# Mutating a nanobody against a TfoX N-terminal domain protein

The target is a TfoX N-terminal domain-containing protein from Rhodanobacteraceae: MNPGIELLRRELEDAATHLGRPHDLRFKSMFGGLMAWFDEKPCAWLSGQGLALRLAAADQDALLAHEGAARFRHRADEPPSRDYILVPPALRADTAHFAQWLERSGHAPAPEKKRPRSKARPRQH

The starting binder is a 122-residue nanobody: QVQLVESGGGLVQPGGSLRLSCAASGFSISDYYMTWVRQAPGKGPEWIADIHDDEGRYRDDSTKGRFTISRDNAKNTLYLQMTSLKPEDTALYYCTAAPDEIFARFFGPEYRGPGTQVTVSS

Backbone model:
């Protein structure tokens, strides 16, 4: 596992523990990164670029005001992410501060669940 | 059962226009990131445009100037209006659906259609 991604995972886990919710995080390895869910909703993408946090629009604007924050991009030649903001390293290292942002991510809207369906047909699982 | 079926491709002269459709069943496209992807022979898949909450975005300014992504939630159908077509646009065009933006970027077996061929040639 990439040591940089292990640090990002630990920072996110510490933030969830700060909220008293360490068991609400779930992780899945994907090509080149680690996807995280918080309370069954997508919350973060962990990659060589850092930790991209999924936020509602107003919270995106608020995080982008922090020095070092930026919209996530899969590739430099592609549009910036609609929902994912790279959390500045200094912010995510401050566990209490990062926990506030993790909690905000937990309130971001996710697709409505109406009834059980194949969740994107189990991929390579 | 989820299904995506594309249509509207064909053979067209340079400068021509086509409107691609992607009819979805088994889920509501209004809740999903819907994406158009193309793949030319011998090349990897190329993300073209996506739409979420009726806001379209495009690979680059050139694509935005010629292609328009849209959807009709009542018909559960995604569209790609293509104009000023060039030989370089020749490819298999397919749509994908994902409940989250990161999944939309994988082009994986989440949900994708078989595609519709667009051939731009004299």
């Amino acid at each position: 596992m990439n040591p940089g991604i292990e640090l990002l995972r630990r920072e996110l886990e510490d933030a969830a523990t700060h909220l008293g919710r360490p068991h609400d995080l779930r992780f899945k390895s994907m090509f080149g990164g680690l996807m995280a869910w918080f309370d069954e909703k997508p919350c973060a993408w962990l990659s060589g670029q850092g930790l991209a946090l999924r936020l509602a629009a107003a919270d995106q604007d608020a995080l982008l005001a922090h020095e070092g924050a930026a919209r996530f991009r899969h590739r430099a030649d592609e549009p910036p992410s609609r929902d994912y903001i790279l959390v500045p390293p200094a912010l995510r290292a401050d566990t209490a501060h990062f926990a506030q942002w993790l909690e905000r991510s937990g309130h971001a809207p996710a697709p409505e669940k109406k009834r059980p369906r194949s969740k994107a047909r189990p991929r390579q699982h | 059962q989820v299904q995506l079926v594309e249509s509207g491709g064909g053979l067209v002269q340079p400068g021509g226009s086509l409107r691609l459709s992607c009819a979805a069943s088994g889920f509501s496209i209004s809740d999903y990131y819907m994406t158009w992807v193309r793949q030319a022979p011998g090349k990897g898949p190329e993300w073209i445009a996506d739409i979420h909450d009726d806001e379209g975005r495009y690979r680059d300014d050139s694509t935005k100037g010629r292609f328009t992504i849209s959807r009709d939630n009542a018909k559960n159908t995604l569209y790609l209006q293509m104009t000023s077509l060039k030989p370089e646009d020749t490819a298999l065009y397919y749509c994908t659906a994902a409940p989250d933006e990161i999944f939309a970027r994988f082009f994986g077996p989440e949900y994708r259609g078989p595609g519709t061929q667009v051939t731009v040639s004299s």

The site combines largely hydrophobic target strand residues, including M30, M35, W37, W45 and Y84, with a polar loop carrying E78, S81, R82 and D83. The nanobody's CDR3 reaches both, while CDR2 gathers around target R82. Numbering runs sequentially along each chain, without an antibody scheme.

The structures and outcomes here are all computed, not measured, so read every binding effect as a prediction.

## D100S

Does D100S hurt binding? Yes, it is predicted to. Binder D100, in CDR3, rests against target P42 and Y84 and hydrogen-bonds to Y84. With serine, the binder cannot be placed reliably, perhaps because the shorter side chain falls short of that bond. D100 stays.

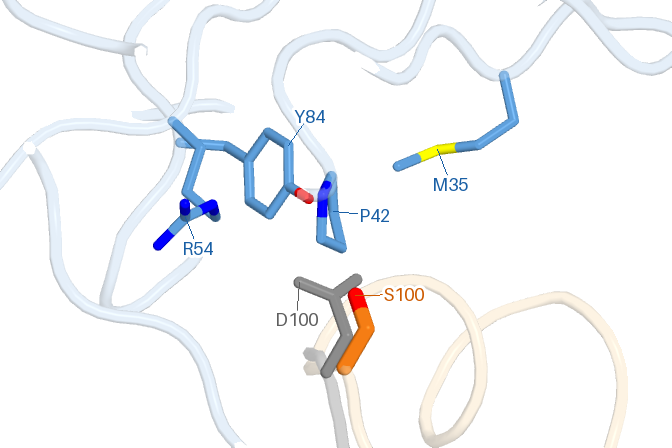
D100S beside target P42 and Y84, with the old side chain gray, the new one orange and target residues blue. In every panel, a dashed line is a polar contact in that particular model; a bond that most other predictions lack is treated as absent in the text.

## G108D

Is G108D a neutral change? No, it is predicted to be beneficial. Glycine at this CDR3 position makes no lasting contact, whereas aspartate leans against target F31. Elsewhere, binder D31 is no longer near the like charge of target E112. Either difference could contribute, and this variant becomes the running best.

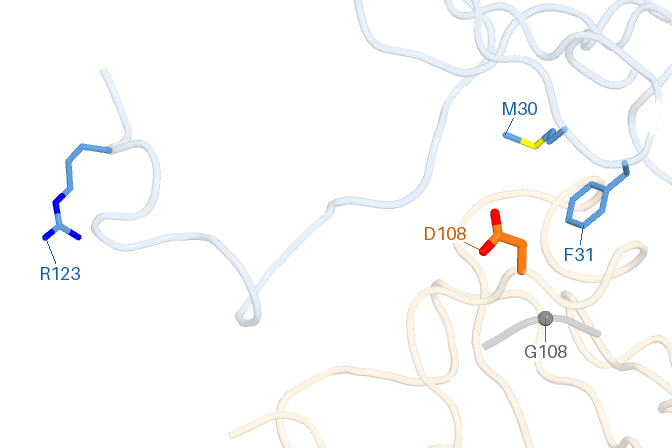
G108D with target M30, F31 and R123.

## F103H

Does F103H help, hurt or do neither? Neither, by prediction. In CDR3, phenylalanine lies against target M30 and W37, while histidine meets M35 and W37, suggesting that a more polar ring can also serve. Nearby, binder D100 loses its packing with target Y84, and binder R105 approaches the like charge of target R75. The running best keeps F103.

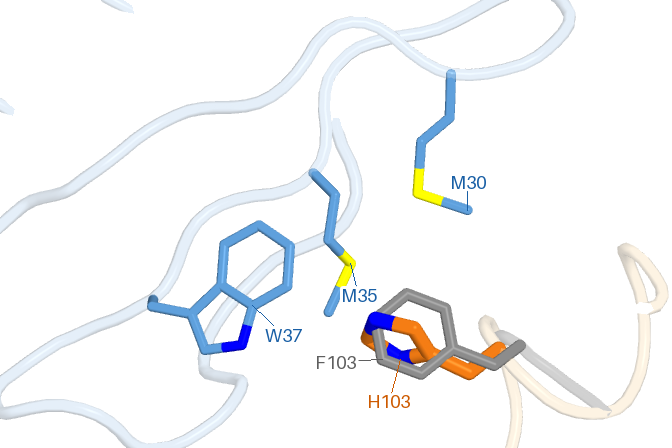
F103H with target M30, M35 and W37.

## H52Y

Does H52Y weaken binding? No, predicted binding is essentially unchanged. The CDR2 histidine sits against target R82, while tyrosine only grazes R82 and P111. That packing appears dispensable, possibly because other CDR2 residues also hold the arginine. H52 is retained.

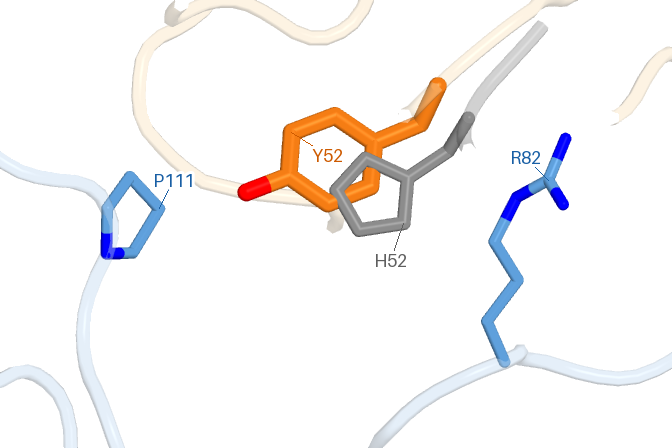
H52Y with target R82 and P111.

## E101T

Is E101T neutral for binding? No, it is predicted to be highly detrimental. Binder E101, in CDR3, hydrogen-bonds to target S81 and the backbone of R82 and D83, despite the nearby negative charge of D83. The threonine variant has no dependable bound arrangement. Its short, branched side chain probably cannot reproduce those bonds, and E101 stays.

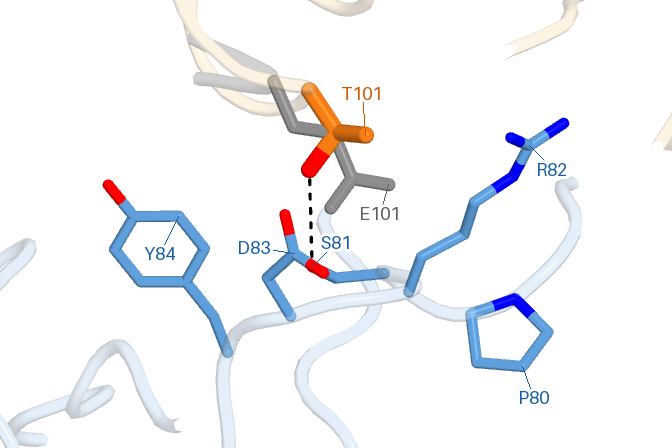
E101T with the target stretch from P80 to Y84.

## Y111S

How does Y111S rate: helpful, harmful or neutral? Neutral, as modelled. This CDR3 tyrosine has no consistent partner on the target, and serine merely brushes target R115. The ring seems to add little to the interface, but removing it brings no clear gain, so the running best is unchanged.

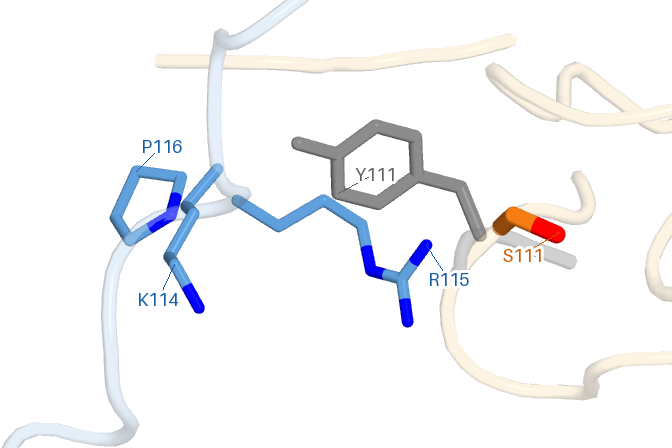
Y111S with target K114, R115 and P116.

## I51V

Does I51V hurt binding? No, computed binding is about the same. Isoleucine and valine both make only glancing contact with target R82 from CDR2, so trimming one carbon probably changes little that the target encounters. I51 remains.

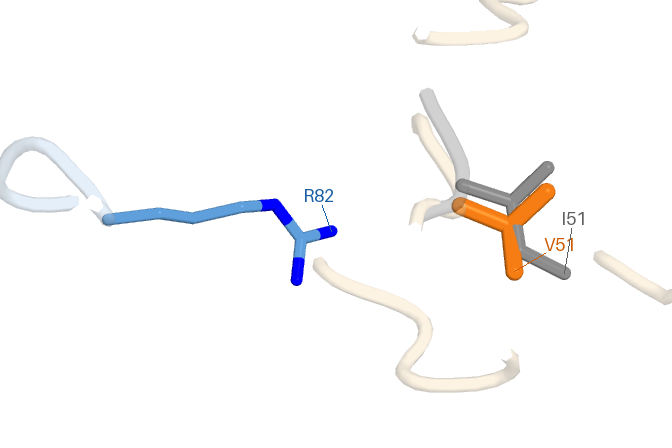
I51V with target R82.

## P99N and F106L

Are P99N and F106L together a neutral change? No, the pair is predicted to help. Both sit in CDR3. Position 99 contacts target P111 as either proline or asparagine. At 106, leucine keeps phenylalanine's contacts with target W45 and H74 but trades F31 for M30.

Leucine may fit this hydrophobic patch better, or replacing proline may relax the binder's loop. Neither mutation is tested alone, so neither can claim the gain. Both enter the running best.

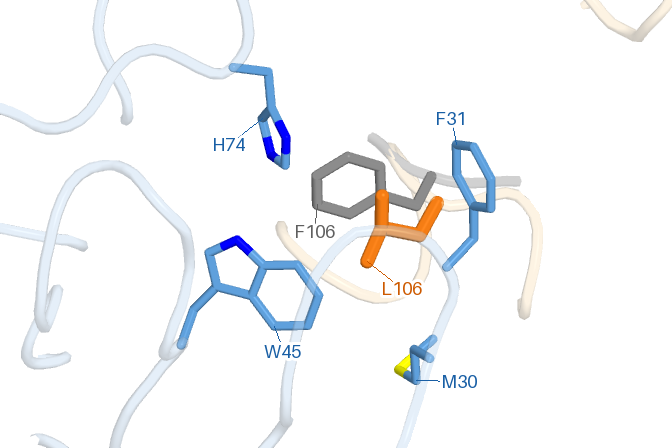
F106L with target M30, F31, W45 and H74.

## E101W and F103T

Do E101W and F103T help, hurt or do neither? They hurt predicted binding severely. Binder E101 bonds to the target's S81–D83 loop, and binder F103 nestles among target M30, M35 and W37. With both replaced, no trustworthy complex emerges. Tryptophan lacks the carboxylate and threonine offers far less hydrophobic surface than phenylalanine, but their effects cannot be separated here. Both mutations are dropped.

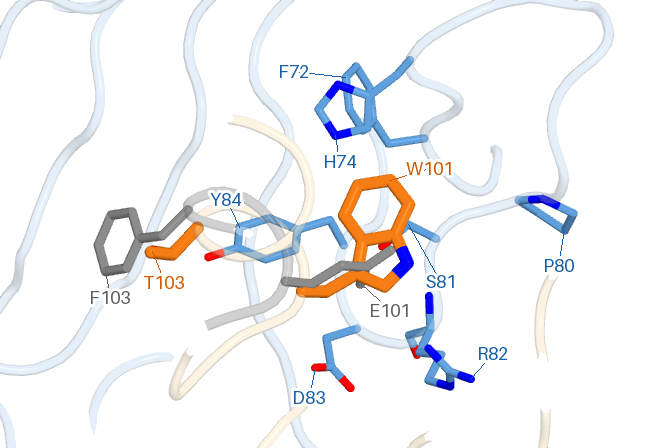
E101W and F103T laid onto the earlier design's pose, with target F72, H74 and P80 through Y84.

## E110D

Does E110D harm binding? No, the prediction hardly moves. The CDR3 glutamate lies along target K114 and hydrogen-bonds to its backbone. The shorter aspartate instead meets target K113 and forms a salt bridge with it. One interaction may simply offset the other, and E110 stays.

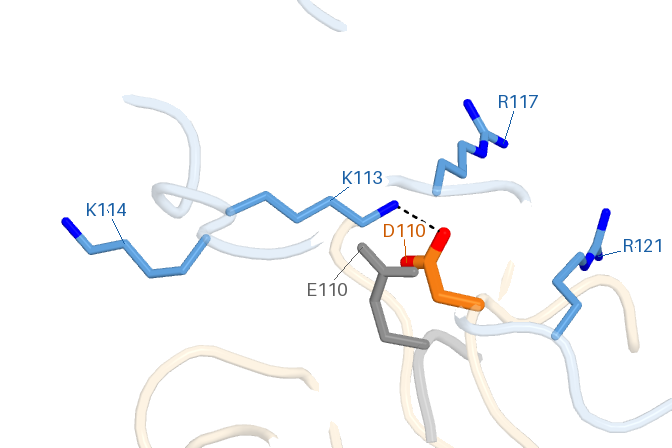
E110D with target K113, K114, R117 and R121.

## Y33H

Is Y33H neutral for binding? No, it is predicted to be an improvement. The CDR1 tyrosine hydrogen-bonds to target D83, while the smaller histidine scarcely reaches that residue. Losing a hydrogen bond would usually be a cost, so the contacts do not explain this result. H33 joins the running best.

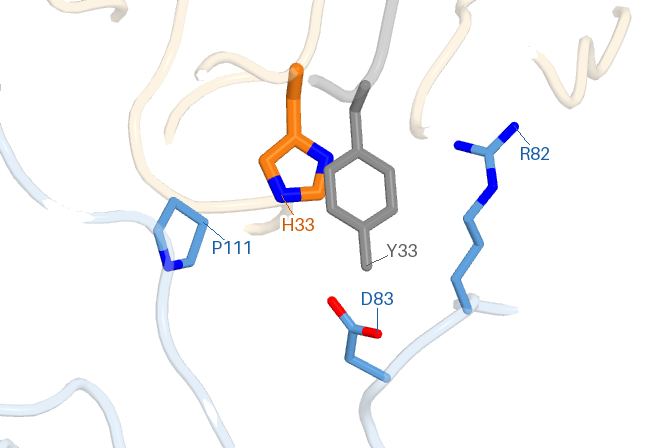
Y33H with target R82, D83 and P111.

## I102S

Is I102S helpful, harmful or neutral? Very harmful, by prediction. Binder I102, in CDR3, tucks among target M35, W45, F72 and Y84. With serine, the binder's placement becomes uncertain. A small polar side chain would likely leave this hydrophobic cluster poorly filled, and I102 is kept.

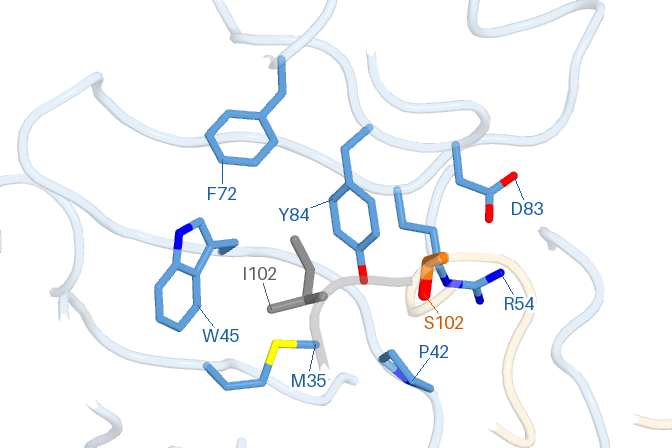
I102S laid onto the earlier design's pose, with target M35, W45, F72 and Y84.

## E101N

Does E101N hurt binding? Yes, predicted binding falls sharply. Glutamate's hydrogen bonds to target S81 and the R82 and D83 backbone give way to a complex that cannot be modelled reliably. Asparagine can form hydrogen bonds, but like threonine it is shorter and uncharged, which suggests that polarity alone is not enough. E101 stays.

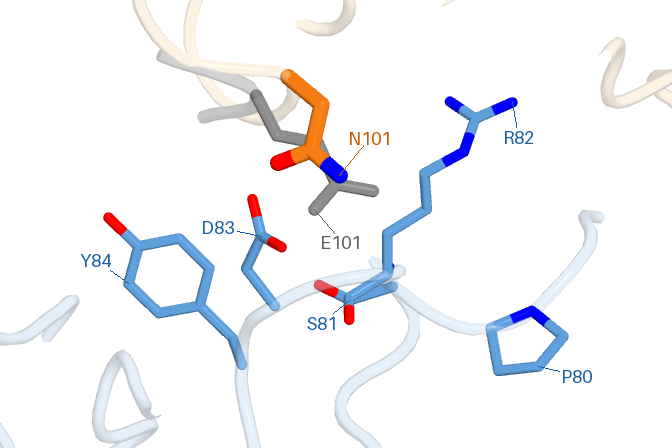
E101N laid onto the earlier design's pose, with target P80 through Y84.

## D108L

Is D108L a neutral change? No, it improves computed binding. In the running best, this CDR3 aspartate rests on target M30, whereas leucine only skims it, so closer packing does not explain the gain. Aspartate beats glycine and leucine beats aspartate, so perhaps a side chain steadies the loop and a nonpolar one better suits the neighbouring methionine. L108 is carried forward.

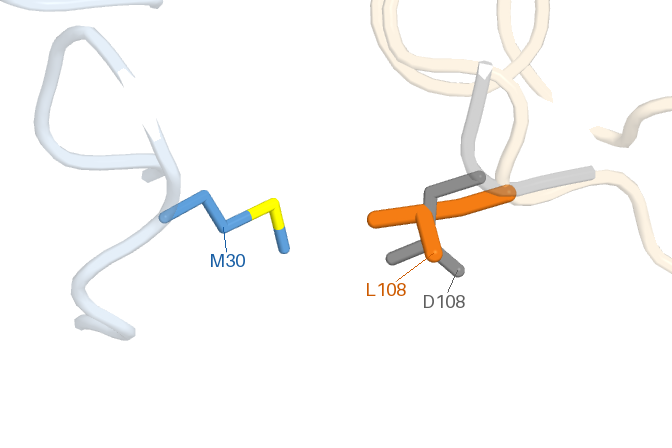
D108L with target M30.

## D31I

Does D31I help, hurt or do neither? It is predicted to hurt. The CDR1 aspartate lightly touches target P111, and isoleucine makes equally faint contact with P111 and E112. These contacts explain little, though a hydrophobic side chain may be poorly suited to the interface's edge. D31 stays.

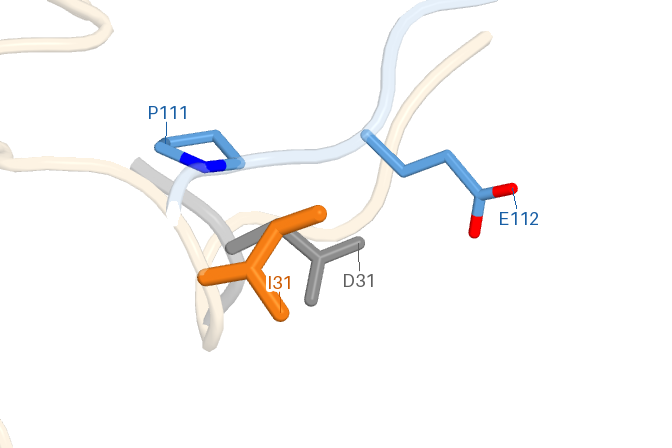
D31I with target P111 and E112.

## The resulting design

The best design overall carries Y33H, P99N, F106L and G108L, the last reached by way of aspartate: QVQLVESGGGLVQPGGSLRLSCAASGFSISDYHMTWVRQAPGKGPEWIADIHDDEGRYRDDSTKGRFTISRDNAKNTLYLQMTSLKPEDTALYYCTAANDEIFARLFLPEYRGPGTQVTVSS

It is predicted to bind far better than the starting nanobody, and its interface is modelled with confidence.

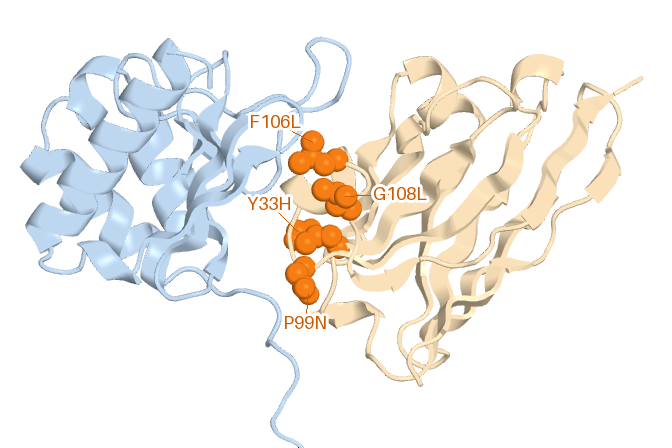
The whole final complex, with the target pale blue, the binder pale orange and side chains that differ from the start as orange spheres.

## What this target wants from a binder

The predictions favor a CDR3 built around D100, E101 and I102: aspartate to hydrogen-bond with target Y84, glutamate to reach target S81 and the R82 backbone, and a hydrophobic side chain to sit among target M35, W45, F72 and Y84. Avoid serine at 100 or 102, and keep glutamate at 101, since every variant replacing it fares far worse.

Around that core, the modelled interface places a ring at binder 103 against target W37, and binder L106 against target M30 and W45, though L106 is tested only alongside N99. Binder D50 and R105 form salt bridges with target R82 and E78 respectively, but no variant tests their importance.

At the margins, the predictions favor histidine at binder 33, leucine at 108 and aspartate over isoleucine at 31. The mutations tried at binder 51, 52, 110 and 111 make little predicted difference.